# Shaping a minibinder against a Leptospira DUF952 protein

The target is a DUF952 domain-containing protein from Leptospira. Its binding site is made mostly of helices and loops, with hydrophobic side chains lying among charged ones.

Target sequence: MVESLKNYIYNIASKKDYEEAIKNGFYITDSLAKEGFIHSSKKNQVEDTANRIFSGRTDLVLLVVNTEKLKSELKYEASDSSKFSKENGKNIFPHIFGSLNMDAVEKVYEIAPDEEGKFRFPFLD

The starting design, a helical minibinder of 81 residues: DDEDEGLNDEEYEEKMEQLLEDAEKELAKSPNDSFRKILKIFKKALKFLKKLKNKKKKRRALKRLLRVFKEIFEQFLRKQQ

Computed backbone of the complex, before any changes:
């Protein structure tokens, strides 16, 4: 049971990248090298992210990251390229300024689109 | 704060280039496909950053690139023991 005071962030990764991260003990992305941070999602953003960016993919996992266990700096920043409304801070995304240590990942879900071709994550409620 | 005493963008470039060369030598001794992919990513990122014209922005990005890769390379080396 998740307590309301814990903060989680969410990353969508391919199964192959996840398996490599387990072997290495940390997860990285191209954006970490090029932009200096890993893109992540809040709970109220991650379904939309899956449906916009990962549509049709069946080889994905969802990483549930405990922010209290992160070793890298976490900042919440606006995305200028975001098409999201500013309402309720939906244009503010978590950014991890370093590698994602895998011992901060508390849960991993295999994810795929449902019968309507949509990602839905009711198990996060 | 990102400020650092004594290092300019050219010095950070040299440090990053040396660290990538060291990583290539280690990869040759102990092949690792996952780390090879990482090395390629950081090499490409360095080539991109070297083209930046704004010296202050370039220095900041190079400092961050060096710090991130150094952490990753150190983790790779510990895993080989």
């Amino acid at each position: 049971m998740v307590e309301s005071l814990k903060n989680y962030i969410y990353n969508i990764a391919s199964k192959k990248d996840y398996e490599e991260a387990i072997k290495n003990g940390f997860y990285i992305t191209d954006s970490l090298a090029k932009e200096g941070f890993i893109h992540s999602s809040k709970k109220n953003q991650v379904e939309d992210t899956a449906n916009r960016i990962f549509s049709g993919r069946t080889d994905l996992v969802l990483l549930v990251v405990n922010t209290e266990k992160l070793k890298s700096e976490l900042k919440y920043e606006a995305s200028d390229s975001s098409k999201f409304s500013k309402e309720n801070g939906k244009n503010i995304f978590p950014h991890i300024f370093g590698s994602l240590n895998m011992d901060a990942v508390e849960k991993v879900y295999e994810i795929a689109p449902d019968e309507e071709g949509k990602f839905r994550f009711p198990f996060l409620d | 704060d990102d400020e650092d005493e004594g290092l300019n963008d050219e010095e950070y470039e040299e440090k990053m280039e040396q660290l990538l060369e060291d990583a290539e030598k280690e990869l040759a001794k102990s092949p690792n496909d996952s780390f090879r992919k990482i090395l390629k990513i950081f090499k490409k990122a360095l080539k991109f950053l070297k083209k930046l014209k704004n010296k202050k922005k370039k220095r900041r990005a190079l400092k961050r690139l060096l710090r991130v890769f150094k952490e990753i390379f150190e983790q790779f080396l510990r895993k080989q023991q």

On the target, Phe26 and Ile28 form a hydrophobic patch, followed by a short helix carrying Leu32, Ala33, Lys34 and Glu35. Gly36 and Phe97 lie in neighbouring loops. The binder faces this surface with its third and fourth helices.

All structures and binding outcomes here are computed, not measured. Each design is made from, and compared with, the best one so far, called the parent.

## F42V

The F42V variant is predicted to interact more weakly than its parent, the starting design. Phe42, in binder helix 3, rests against the target's Ala33. With valine there, the binder cannot be placed on the target with confidence. The small, branched side chain probably leaves much of the ring's space unfilled, and Phe42 stays.

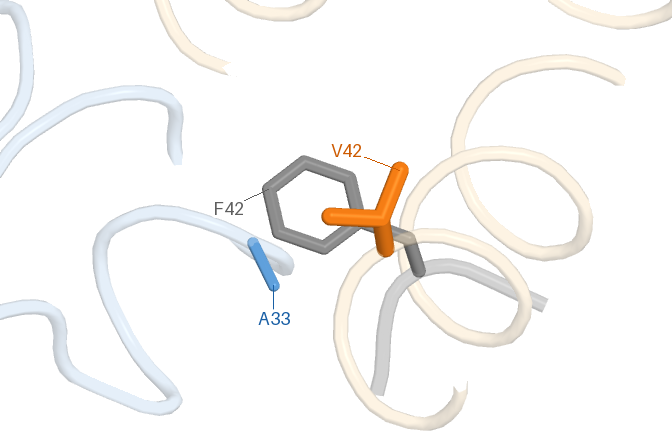
F42V beside the target's Ala33, with the old side chain in gray, the new one in orange and the target in blue. These views use one predicted model apiece and draw its polar contacts as dashes; the text goes by what most predictions agree on, which may be fewer bonds.

## F42V + A45W

Following F42V + A45W, the modelled complex is less stable. In the parent, binder Ala45 sits a turn from Phe42, against the target's Ala33 and Lys34. The variant has no reliable binding position, so added bulk at 45 does not appear to make up for the missing ring at 42. Neither mutation is kept.

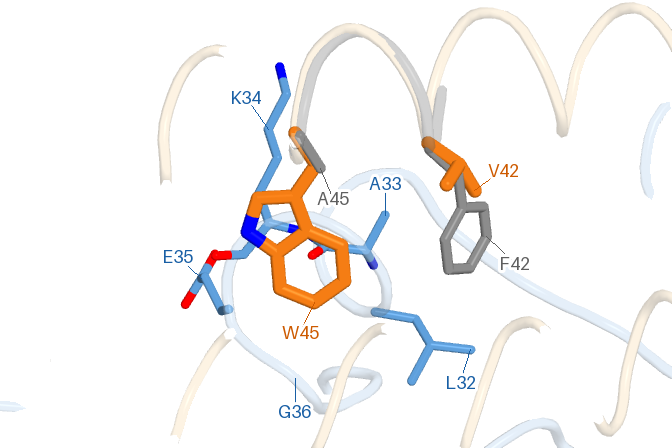
F42V + A45W laid onto the parent's pose, with target residues Leu32 to Gly36.

## R64T

With R64T, the binder is predicted to hold the target far more tightly. Arg64, in binder helix 4, lies against the target's Gly36 and Phe97, whereas threonine keeps only Gly36. The binder's Arg60 now covers Phe97 and forms a salt bridge with target Glu77, while binder Lys57 pairs with target Asp80.

Glycine has no side chain, so a compact residue opposite it may let the helix settle closer and leave room for Arg60. This design becomes the parent.

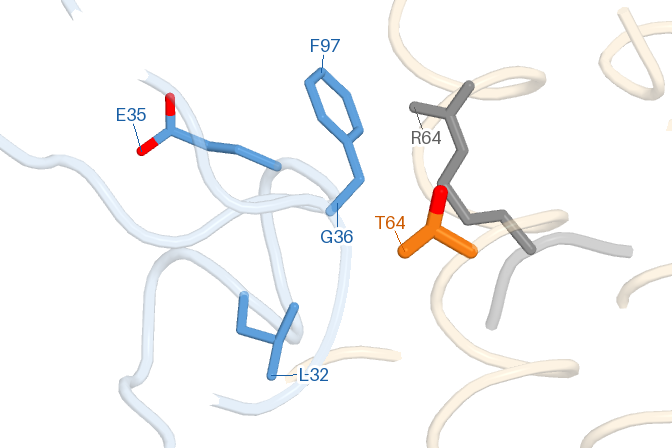
R64T with the target's Leu32, Glu35, Gly36 and Phe97.

## T64E

What T64E produces is much weaker predicted binding. Glutamate hardly reaches the target's Gly36, and the contacts just gained by binder Lys57 and Arg60 disappear. Hydrogen bonds from binder Lys79 to the backbone of target Lys23 and Asn24 do not compensate. Long, charged side chains of either sign seem a poor fit here, and Thr64 stays.

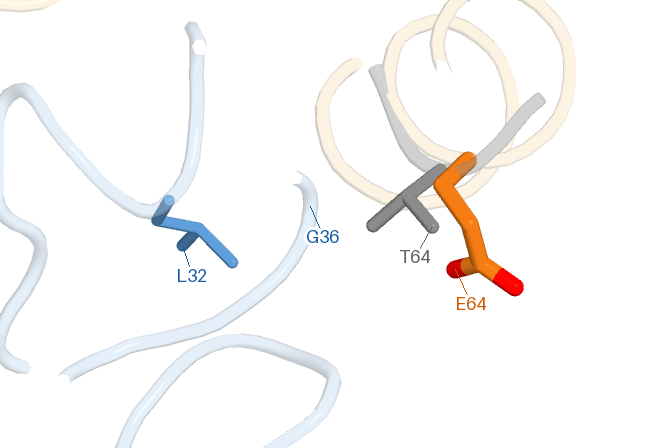
T64E beside the target's Leu32 and Gly36.

## K57R

The K57R variant keeps about the parent's computed binding strength. Lys57, in binder helix 4, forms a salt bridge with target Asp80, while arginine finds no lasting partner despite carrying the same charge. The bridge may contribute little, as is common for ion pairs exposed to water. The parent is unchanged.

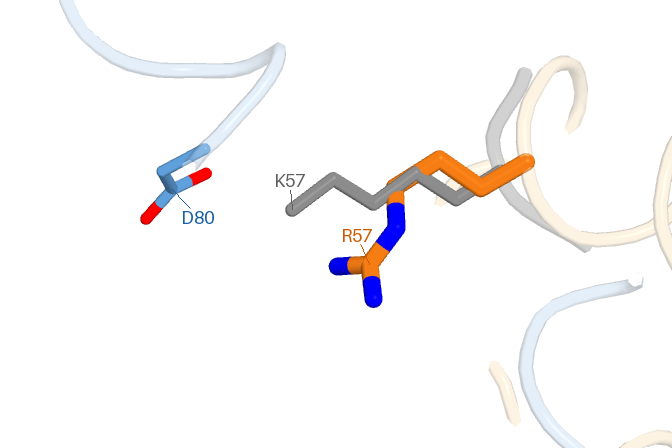
K57R with the target's Asp80.

## L49A + A61F

Following L49A + A61F, the complex is predicted to be far less stable. Leu49 in binder helix 3 only grazes the target's Ala33 and Lys34, while Ala61 in helix 4 sits against target Glu35. No dependable arrangement emerges for the variant. A ring may crowd the space at 61, or trimming Leu49 may loosen the binder's own packing. Both mutations are dropped.

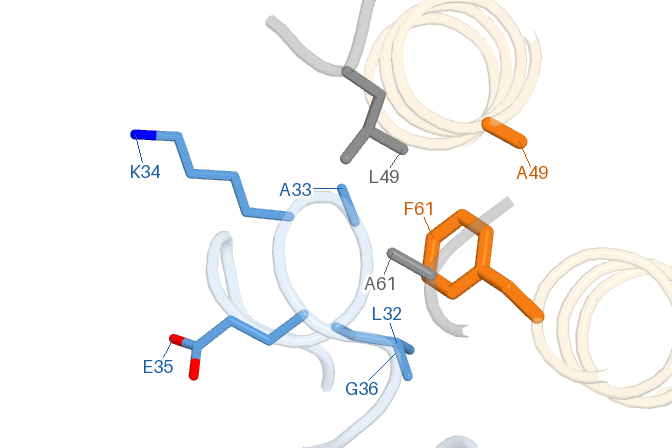
L49A + A61F with target residues Leu32 to Gly36.

## K37I + I72Y

With K37I + I72Y, the binder is expected to bind much less tightly. In the parent, Lys37 in helix 3 forms a salt bridge with target Glu20, and Ile72 in helix 4 leans on target Phe26. The pair removes a charge and enlarges a hydrophobic side chain, but the variant's placement is too uncertain to show which matters. Neither is carried forward.

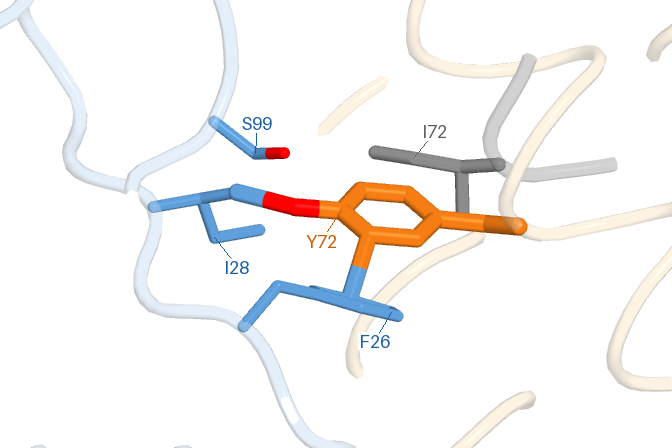
I72Y with the target's Phe26, Ile28 and Ser99.

## Y12K

Y12K produces tighter predicted binding. Position 12 lies in binder helix 2, where neither tyrosine nor lysine makes steady contact with the target. Elsewhere, binder Ser34 loses its hydrogen bond to target Asn24, and binder Val68 comes away from target Leu32. The contacts do not explain the gain. This design, carrying R64T + Y12K, becomes the parent.

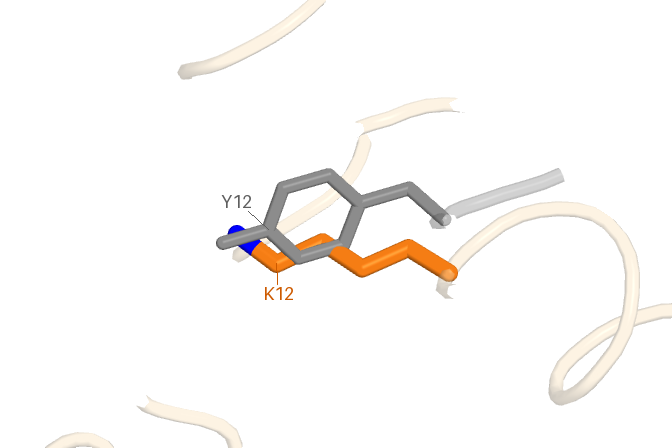
Y12K, with no target residue near enough to be drawn.

## F48A + L49I

The modelled interaction of the F48A + L49I variant loses a great deal of strength. In the parent, Phe48 and Leu49 of helix 3 both press against the target's Lys34, and their replacements merely brush it. Lysine has a long hydrocarbon stem that nonpolar side chains can cover, so uncovering it may be part of the cost. Neither mutation can be singled out, and the parent stands.

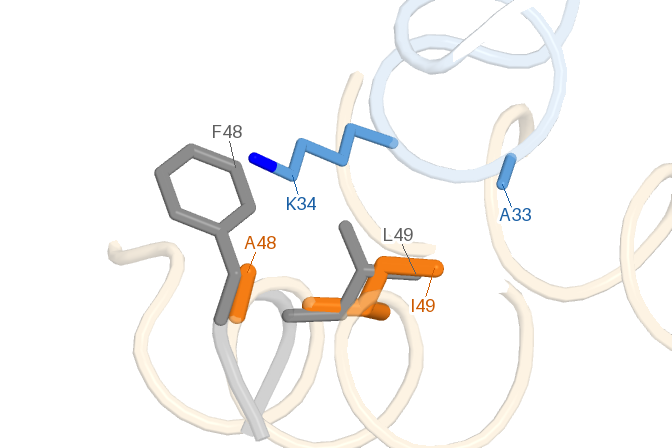
F48A + L49I beside the target's Ala33 and Lys34.

## R60G

Following R60G, the computed complex is less stable. The binder's Arg60 pairs with target Glu77 and lies against target Phe97, and glycine does neither. Glycine also tends to destabilize helices, so the loss could reflect a more flexible helix 4 as well as the missing contacts. Arg60 is retained.

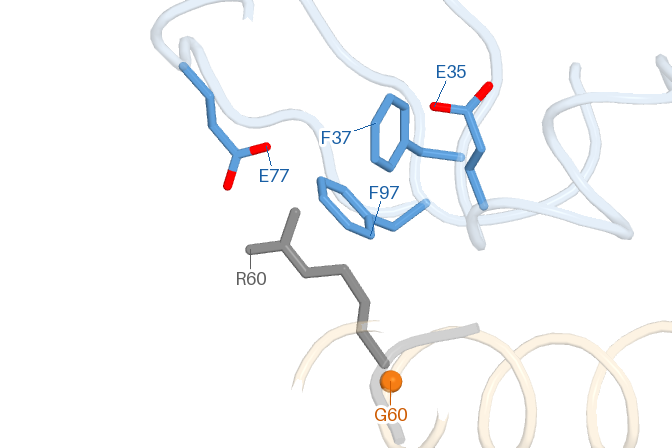
R60G with the target's Glu35, Phe37, Glu77 and Phe97.

## R60N + A61N

With R60N + A61N, the binder's predicted grip is far weaker. Binder Asn60 holds neither Glu77 nor Phe97 of the target. Binder Asn61 still meets target Glu35 and adds a hydrogen bond to the backbone of Lys34. However, binder Leu49 leaves that lysine, and binder Thr64 loses a hydrogen bond to the backbone of target Gly36.

The new polar contact seems a poor trade for the fit lost around it. Both mutations are discarded.

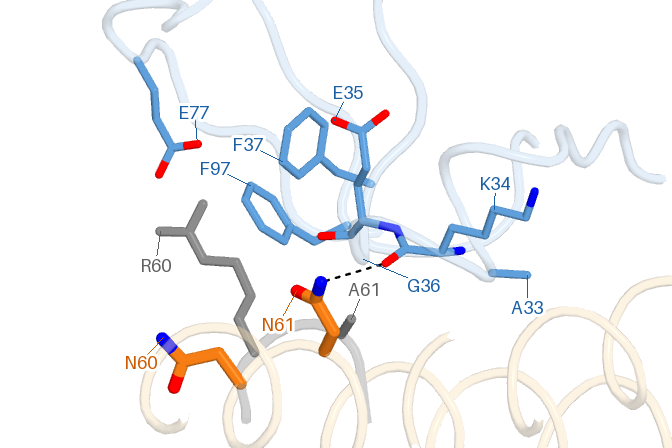
R60N + A61N with target residues Ala33 to Phe37, Glu77 and Phe97.

## A61W

What A61W produces is much weaker binding in the model. Where binder Ala61 touches only target Glu35, tryptophan spreads across target Ala33 to Gly36 and hydrogen-bonds to the Ala33 backbone. Meanwhile, the binder's Lys37, Leu49 and Thr64 lose, respectively, their salt bridge, packing and backbone hydrogen bond to the target.

The large ring probably wedges the two proteins apart, gaining contacts locally at the expense of the wider interface. Ala61 stays.

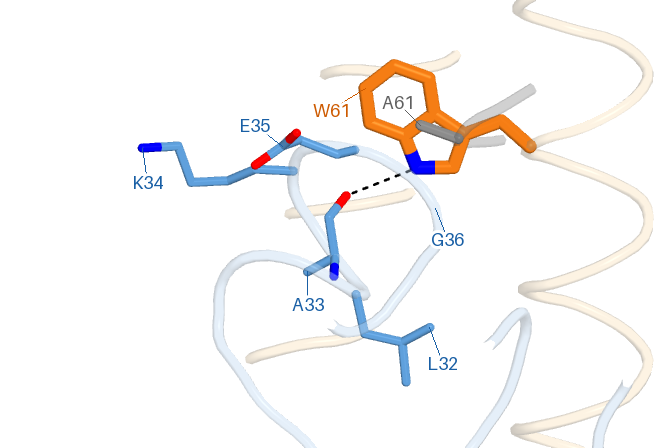
A61W with target residues Leu32 to Gly36.

## I41M + L65S

The interaction made by the I41M + L65S variant gains predicted strength over the parent. In binder helix 3, Ile41 only skims the target, but the longer, flexible methionine lies along target Ile28, Thr29 and Asp30. In helix 4, Ser65 keeps leucine's contact with target Ala33 and adds a hydrogen bond to its backbone.

The binder's Phe42, Val68 and Ile72 also gain packing against the target's Ala33, Leu32 and Ile28, respectively, although binder Leu49 loses target Lys34. More reach at one position and less bulk at the other may seat both helices better, but the credit cannot be divided. Both mutations pass into the new parent.

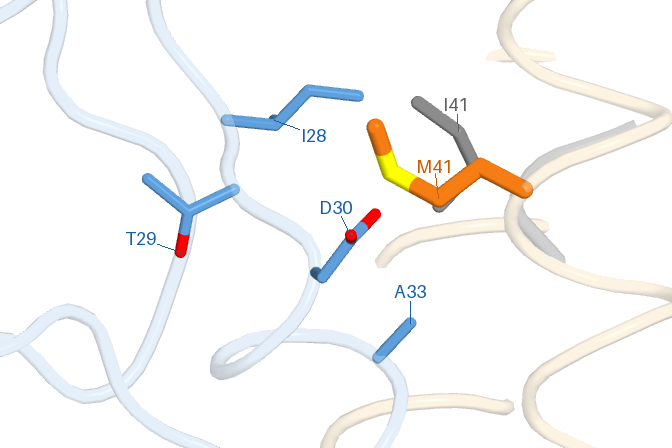
I41M with the target's Ile28, Thr29, Asp30 and Ala33.

## F48V + R60L

Following F48V + R60L, the modelled complex is about as stable as before. Binder Val48 gives up most of phenylalanine's contact with target Lys34. Binder Leu60 loses the salt bridge to target Glu77, but nestles against the target's Phe37 and Phe97 and removes a positive charge near its Lys75. Binder Ser65 also lets go of target Ala33. Gains and losses may cancel, and the parent is kept.

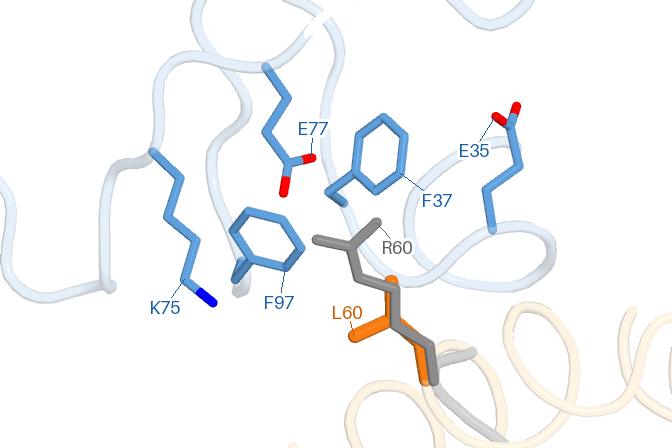
R60L with the target's Glu35, Phe37, Lys75, Glu77 and Phe97.

## F42L

With F42L, the binder is predicted to bind less tightly. Binder Phe42 reaches target Ala33, while leucine makes no steady target contact. The binder's Ser65 and Val68 lose packing too, though its Leu49 and Arg60 gain some against target Lys34 and Phe37. Together with F42V, this suggests that a smaller aliphatic side chain cannot fill the ring's place. Phe42 remains.

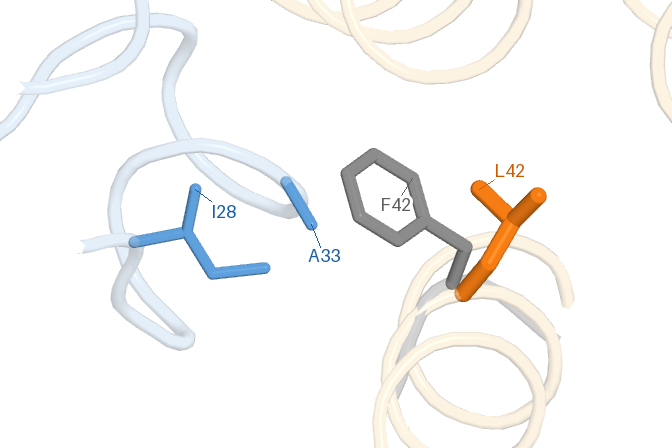
F42L beside the target's Ile28 and Ala33.

## I72Y

On its own, I72Y produces weaker computed binding. Like isoleucine, binder Tyr72 rests on the target's Phe26 and Ile28, and it adds a hydrogen bond to target Ser99. Binder Arg60 also picks up target Phe37. These contacts do not account for the loss, though the ring may fit less comfortably, or its hydroxyl may pay a price for shedding water. Ile72 stays.

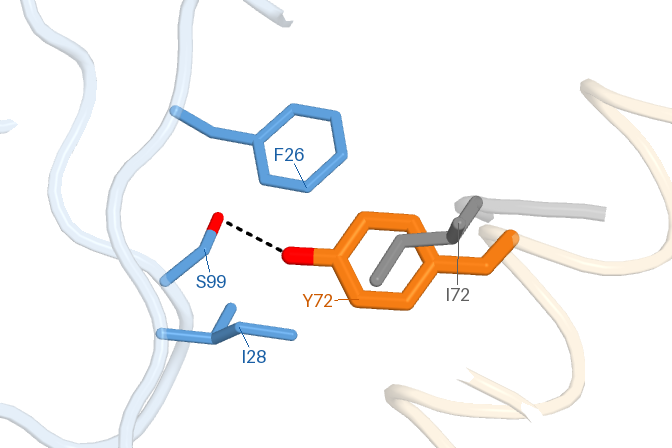
I72Y beside the target's Phe26, Ile28 and Ser99.

## F42Y

The F42Y variant roughly matches the parent's predicted strength. Tyrosine preserves both the ring and its contact with target Ala33. The binder's Met41 comes off target Asp30, and its Ser65 and Val68 lose the same packing as in F42L. That points to the ring itself as the likely difference between the two designs. With no clear gain, the parent stands.

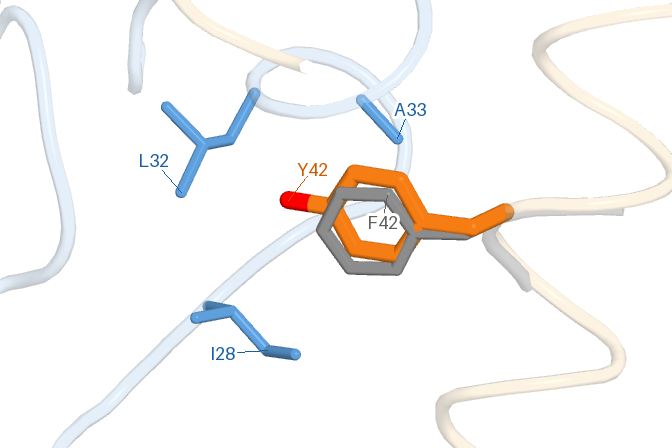
F42Y with the target's Ile28, Leu32 and Ala33.

## R60V

Following R60V, the complex is expected to be about equally stable. Binder Val60 stays against target Phe97, giving up both arginine's salt bridge to target Glu77 and its likely repulsion from target Lys75. Across different parents, the substitutions at 60 that keep the Phe97 contact hold level, and those that lose it fall behind. Covering that ring may therefore matter more than charge. Arg60 is kept.

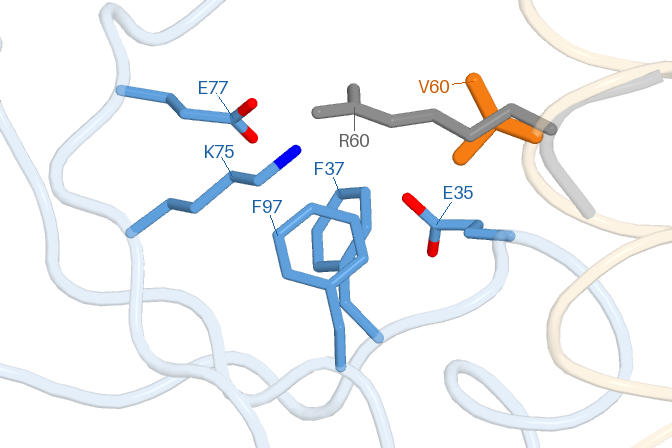
R60V with the target's Glu35, Phe37, Lys75, Glu77 and Phe97.

## F42W

With F42W, the binder is predicted to bind about as tightly as the parent. Tryptophan extends the contact from target Ala33 to Ile28 and Leu32, and binder Thr64 now meets target Phe97. Position 42 seems to have room for a larger aromatic side chain without benefiting from it. The mutation is not carried forward.

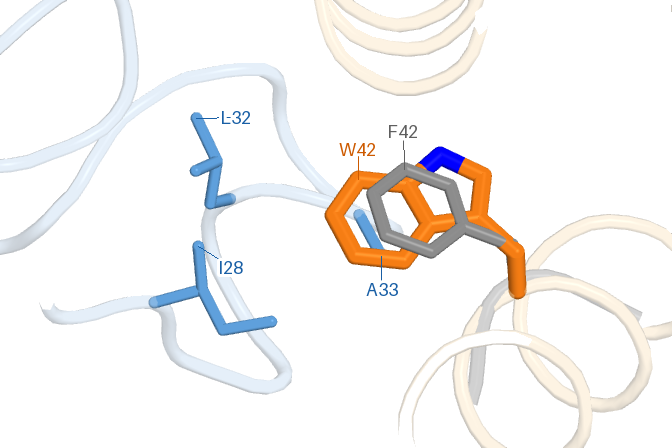
F42W with the target's Ile28, Leu32 and Ala33.

## The final design

The best design overall is Y12K + I41M + R64T + L65S. It is predicted to bind far more strongly than the starting design, and its interface is modelled with confidence.

Final sequence: DDEDEGLNDEEKEEKMEQLLEDAEKELAKSPNDSFRKILKMFKKALKFLKKLKNKKKKRRALKTSLRVFKEIFEQFLRKQQ

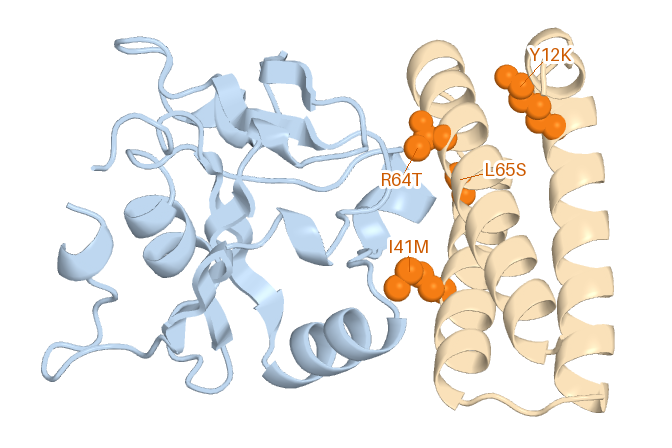
The whole final complex, with the target in pale blue, the binder in pale orange and the side chains that differ from the start as orange spheres.

## What this target wants from a binder

The predictions favor small side chains where binder helix 4 crosses the target's Ala33 to Gly36. Threonine at 64 does far better than arginine or glutamate, and alanine at 61 far better than tryptophan. Serine at 65, bonded to the target's backbone, is favored together with methionine at 41, which reaches along target Ile28 to Asp30.

Around this close approach, they favor hydrophobic cover. That means an aromatic ring at binder position 42 against target Ala33, isoleucine at 72 on target Phe26 and Ile28, and a side chain at 60 that reaches target Phe97, where valine serves as well as arginine. Binder Phe48 on target Lys34 and binder Lys37 opposite target Glu20 are reasonable to keep, though neither is varied alone. Lysine at binder position 12 is also favored, for reasons the interface does not reveal.

The changes to avoid, by these predictions, are bulk at 61, long charged residues at 64, smaller aliphatic residues at 42, glycine at 60 and tyrosine at 72. An added hydrogen bond or a broader contact does not by itself mean stronger predicted binding, so each is best judged alongside the fit of both helices.